Editing a nanobody against a phage tail assembly protein

The target was a phage tail assembly protein from Novosphingobium, possibly a single domain of it: MTTPAPSTETKPETAPDAYTLEQPIKRDAGDVTQITLRKPLAGELRGIKVGDLINGDVSSVLAVLPRIASPFITEQEAAQLDPADLAEVAGRITGFFLTSAQKTLIAQMTGAG

The starting nanobody, numbered sequentially rather than by an antibody scheme, was: QVQLQESGGGLVQPGGSLRLSCAASGDDFDFLMTGWYRQAPGHQRELVAVKLNPALTIYTESVKGRFTISRDNARKMVYLQMNSLKPEDTAVYYCNAVVIRETEDEIIQEEYWGQGTQVTVSS

Every structure and every change in binding described here was predicted, and none was measured.

Trial 1. We began with D30T+A55R. The binder's D30, in CDR1, rested against target G51, while A55, in CDR2, had no steady contact. With both edits, the modelled complex seemed more tightly bound, and this became the best design so far. T30 reached target I54 as well as G51. R55 lay against target E88 and G91 and formed a salt bridge with E88, though it also approached the positively charged R92. The binder's I100 lost touch with target V50. Threonine's methyl group and the new charge pair were both plausible contributors, but this trial could not separate them.

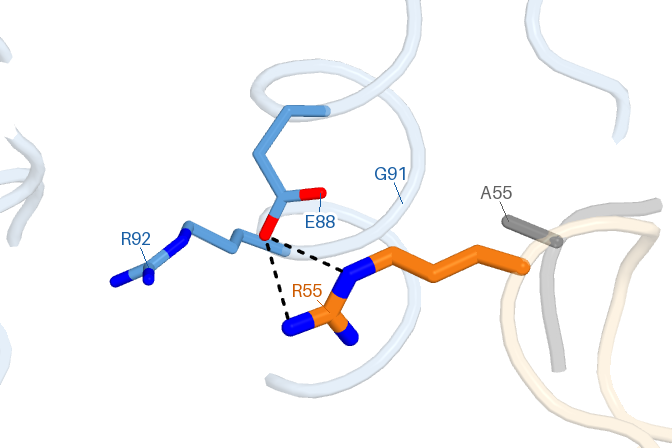
A55R near target E88, G91 and R92, with the old binder laid onto the new pose; the old side chain is gray, the new one orange and the target's residues blue. Throughout, dashed lines are the polar contacts of just the one model drawn; the text follows the consensus of the predictions, so the two can differ.

Trial 2. Next came L52S+R55Y, both in CDR2. L52 sat against target T94 and L98, and R55 held the salt bridge to E88. For this variant, binding was expected to decrease relative to the best design so far. S52 only grazed target T94, L98 and I106, and Y55 touched A87 instead of E88, although the binder's N53 settled against T94. Losing the hydrophobic contact, the charge pair or both could have been responsible.

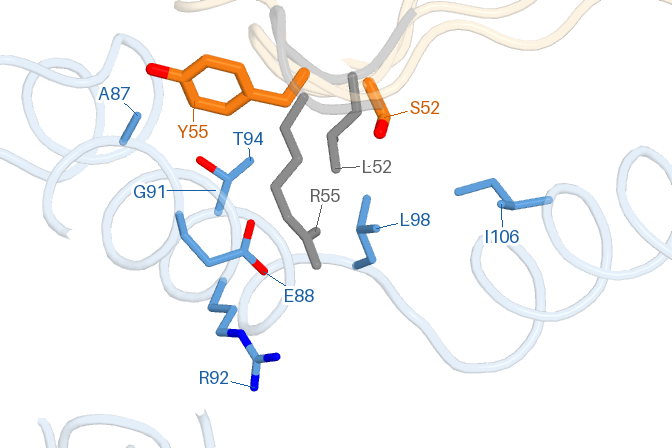
L52S+R55Y with target A87, E88, T94 and L98.

Trial 3. In CDR3 we tried I100W, where the isoleucine touched target I54. The edit produced a predicted loss in binding. Tryptophan reached target V50 and F97 as well as I54, while the binder's R55 moved away from G91 and R92. So a wider hydrophobic contact did not pay off, and the contacts alone did not say why.

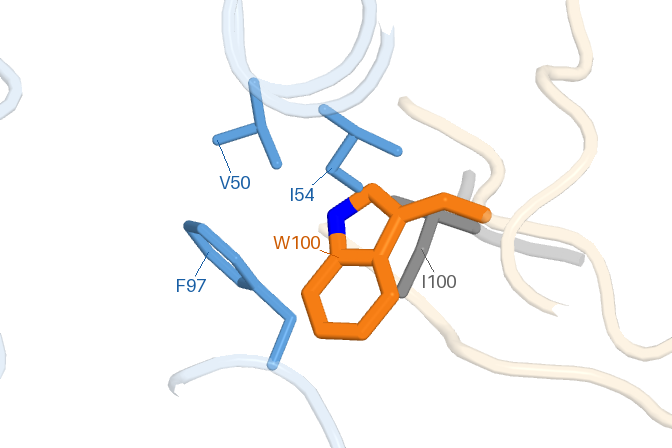
I100W with target V50, I54 and F97.

Trial 4. L32P changed a CDR1 leucine nestled against target I54, F97 and L98. We would have expected this variant to bind far more weakly than the best design so far. No reliable bound arrangement emerged, so there were no new contacts to read. Proline lacks leucine's reach and constrains the backbone, and either property might have upset the fit.

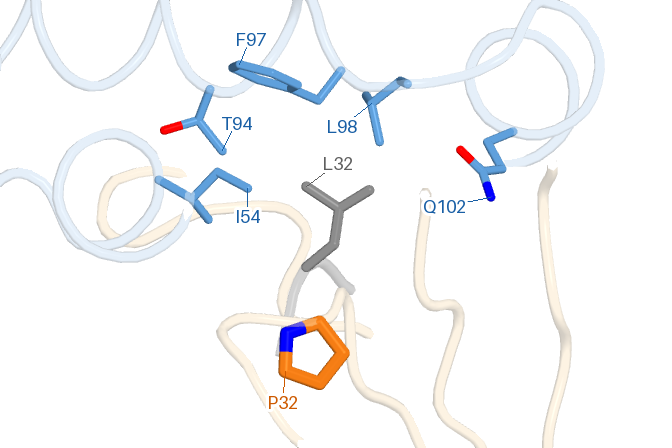
L32P laid onto the earlier design's pose, near target I54, F97 and L98.

Trial 5. T30D restored the original aspartate in place of the threonine touching target G51 and I54. With it, the predicted complex seemed more loosely bound. D30 kept G51 but lost I54, and the binder's R55 drew away from G91 and R92. This isolated one half of the first trial: threonine was preferred in its own right, probably because its methyl group suited I54 better than a carboxylate did.

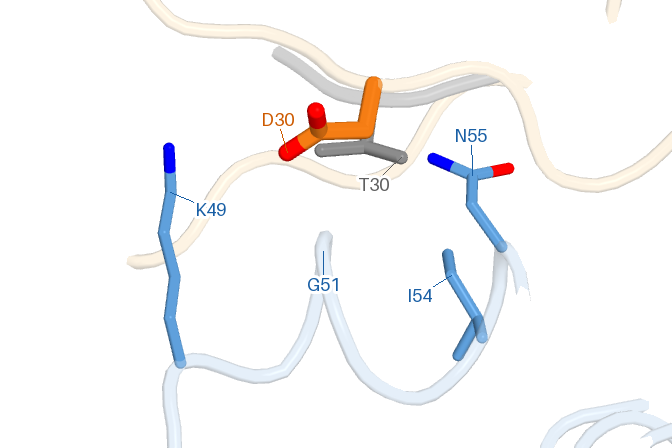
T30D with target K49, G51, I54 and N55.

Trial 6. We then had M33Y+N53S. M33, in CDR1, leaned on target Q102, and N53, in CDR2, only brushed target G91 and T94. Binding was expected to fall sharply from that of the best design so far. The variant could not be placed on the target with confidence. A rigid ring may not have fitted where flexible methionine did, but the serine could not be ruled out.

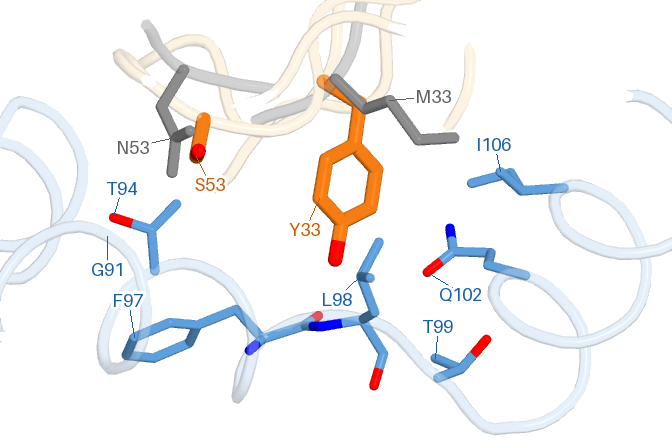
M33Y+N53S with target G91, T94, L98 and Q102.

Trial 7. I58E put a charge into CDR2, where isoleucine lay against target I106, M109 and T110. It produced a predicted gain in binding and was carried forward. E58 kept M109 and T110, and the binder's V50 now met M109. Meanwhile the binder's L56 lost I106, and R55 drew away from G91 and R92. With no new salt bridge, the gain was hard to explain, though it suggested that this position did not need a large hydrophobic side chain.

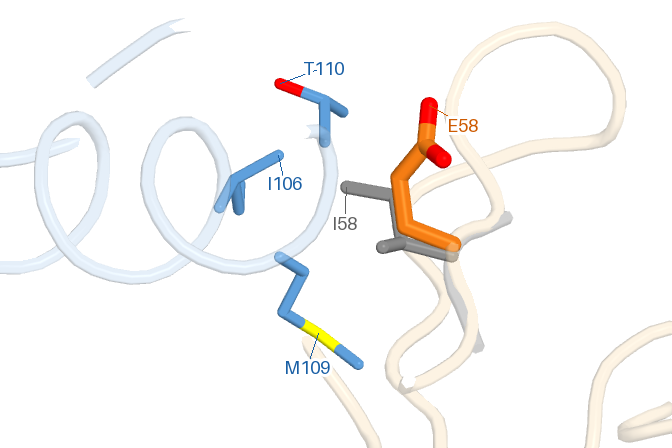
I58E with target I106, M109 and T110.

Trial 8. L32T returned to the leucine on target I54, F97 and L98. Our expectation for this variant was much weaker binding than for the best design so far. T32 touched only I54. The binder's N53 gained a hydrogen bond to the I54 backbone, but T30 lost I54 and R55 lost its salt bridge with E88. The shorter, more polar side chain apparently could not span the hydrophobic patch.

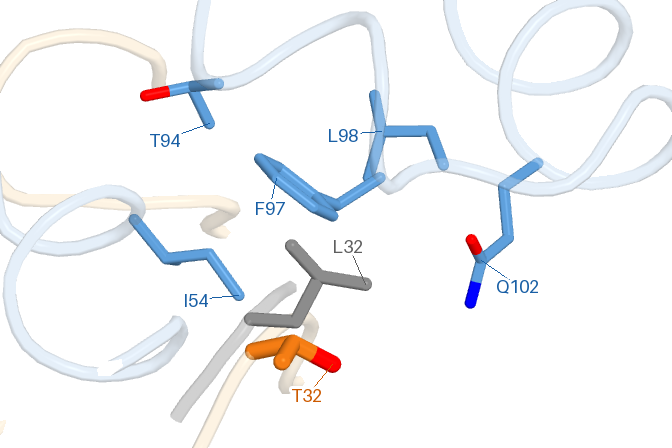
L32T with target I54, F97 and L98.

Trial 9. L32V replaced the same leucine, with the same three partners, by a smaller hydrophobic residue. The modelled complex seemed far more loosely bound. Valine, like threonine, kept only target I54. Being nonpolar was evidently not enough, and the position seemed to need leucine's length and shape to reach F97 and L98.

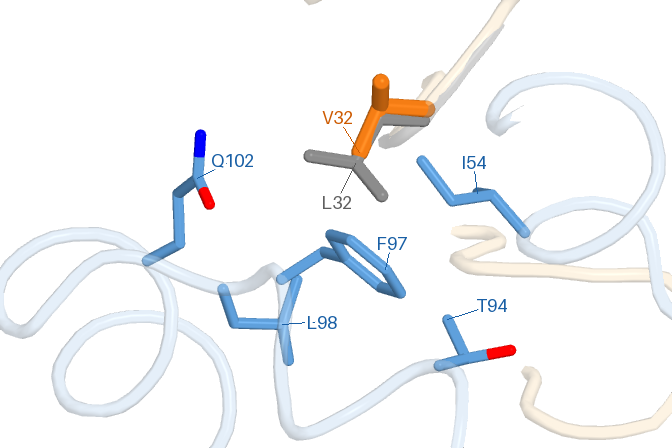
L32V with target I54, F97 and L98.

Trial 10. I100L swapped the isoleucine touching target I54 for its isomer. Binding was expected to decrease against the best design so far. L100 kept I54 and added target F97, so again an extra contact came with a poorer prediction. Perhaps isoleucine's branching near the backbone suited the loop, since leucine and tryptophan both lack it.

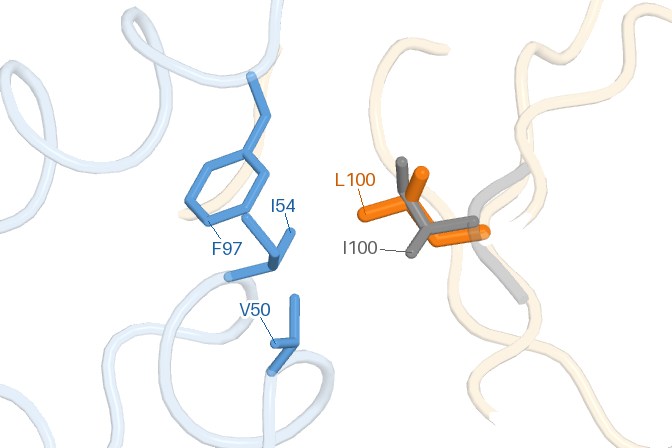
I100L with target V50, I54 and F97.

Trial 11. E102Q removed a charge from CDR3. The glutamate lay against target V50 and hydrogen-bonded to its backbone. The edit produced a predicted loss in binding. The glutamine kept both interactions and added a hydrogen bond to the backbone of target I48. The binder's I100 regained target V50, while R55 no longer lay against E88. The negative charge may have been useful beside target K49, although no salt bridge appeared there.

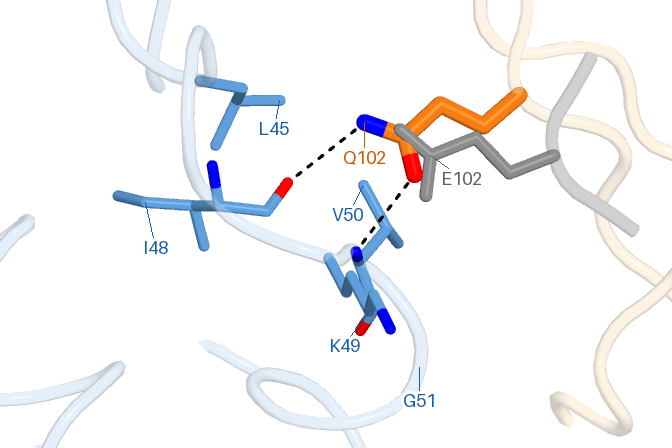
E102Q with target I48, K49 and V50.

Trial 12. N53R lengthened a residue that had only skimmed target G91 and T94. We would have expected weaker binding than with the best design so far. R53 lay against target A90 and T94, but the binder's T30 lost I54 and R55 lost its E88 salt bridge. A second long, positive side chain so near R55 may have displaced more useful contacts than it made.

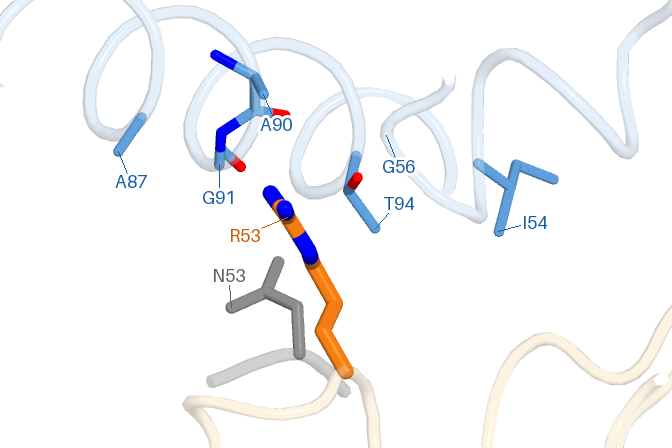
N53R with target A90, G91 and T94.

Trial 13. L32N+E58N changed the leucine on target I54, F97 and L98 and the glutamate on target M109 and T110. The predicted complex seemed much more loosely bound. N32 touched I54 and hydrogen-bonded to the F97 backbone, and N58 kept only M109. The binder's L52 and N53 gained contacts with I54, but T30 lost that residue and the R55 salt bridge broke. Earlier results made L32N the likelier cause, though the two edits were not separated.

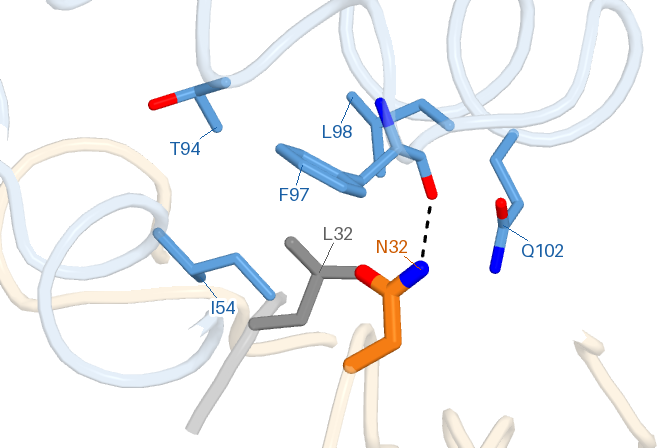
L32N with target I54, F97 and L98.

Trial 14. L52V+E58A shortened two CDR2 side chains, one resting on target T94 and L98, the other on target M109 and T110. Binding was expected to increase, and this became the best design so far. V52 kept L98 and A58 kept M109, so each retained its hydrophobic partner and let go of a threonine. Smaller residues may have let the surfaces settle together, but neither edit could be credited alone.

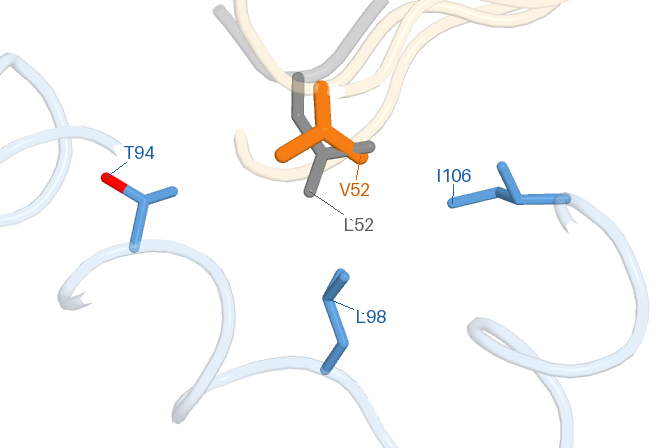
L52V with target T94, L98 and I106.

Trial 15. E102Q came up again on this new background, where the glutamate touched target K49 and V50 and hydrogen-bonded to the V50 backbone. It produced a predicted loss in binding. Glutamine bonded to the backbones of target I48 and V50 but no longer nestled against K49 or V50. As before, an added hydrogen bond did not seem to make up for the missing charge.

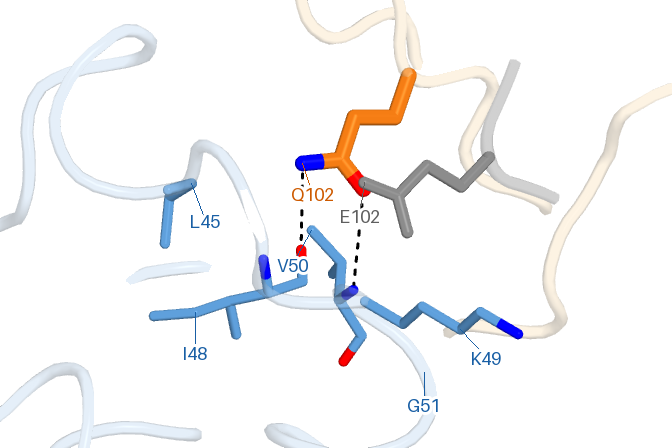
E102Q with target I48, K49 and V50.

Trial 16. L32V was also repeated, with the leucine still on target I54, F97 and L98. We would have expected weaker binding than with the best design so far, though the loss was smaller than before. V32 made only glancing contact with all three. The binder's N53 gained hydrogen bonds to target T94 and the I54 backbone, but T30 and I100 lost I54 and R55 lost its salt bridge. Valine again seemed too short.

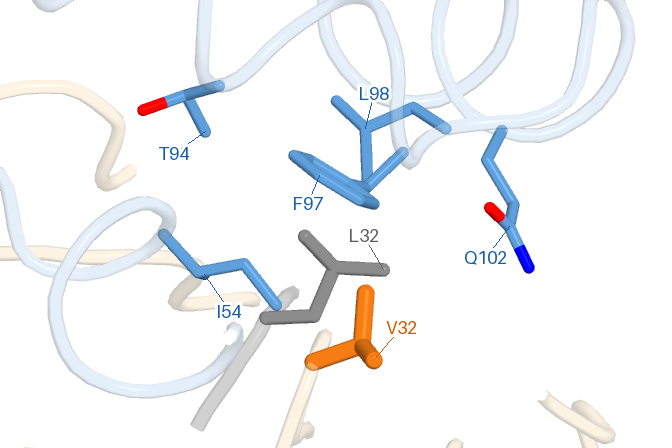
L32V with target I54, F97 and L98.

The best design overall came from trial 14 and carried D30T+L52V+A55R+I58A. It had a confidently modelled interface and was predicted to bind far better than the start: QVQLQESGGGLVQPGGSLRLSCAASGDDFTFLMTGWYRQAPGHQRELVAVKVNPRLTAYTESVKGRFTISRDNARKMVYLQMNSLKPEDTAVYYCNAVVIRETEDEIIQEEYWGQGTQVTVSS

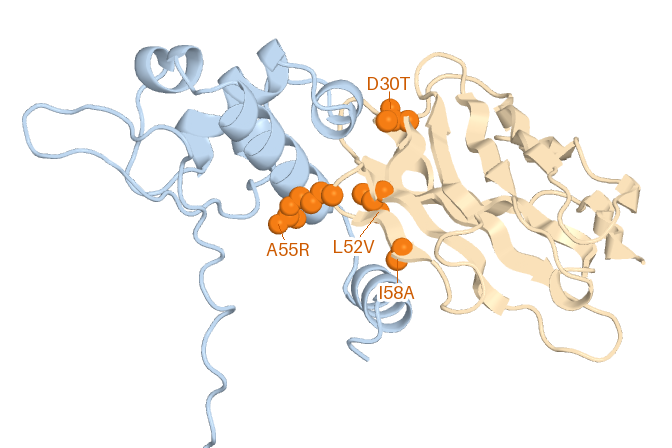
The whole final complex, with the target pale blue, the binder pale orange and the side chains that differ from the start as orange spheres.

So what did this target want? Above all, the predictions favored leucine at binder position 32, spanning target I54, F97 and L98. Around it they favored threonine over aspartate at 30, isoleucine at 100, and glutamate at 102 beside target K49 and V50. In CDR2, the best combination had valine at 52 on target L98, alanine at 58 on M109 and arginine at 55 paired with E88, though none of those three was tested alone.

The final model also placed the binder's M33 against target Q102 and I106, and its L47 and V50 against the helix bearing M109. The binder's Q109 hydrogen-bonded to target Q102 and the F97 backbone. Of these, only M33 was ever edited, and only in a pair.

The predictions argued against shorter or polar residues at 32, leucine or tryptophan at 100, glutamine at 102 and arginine at 53. They also warned against trusting an added contact by itself, since several variants gained one and were still predicted to bind more weakly.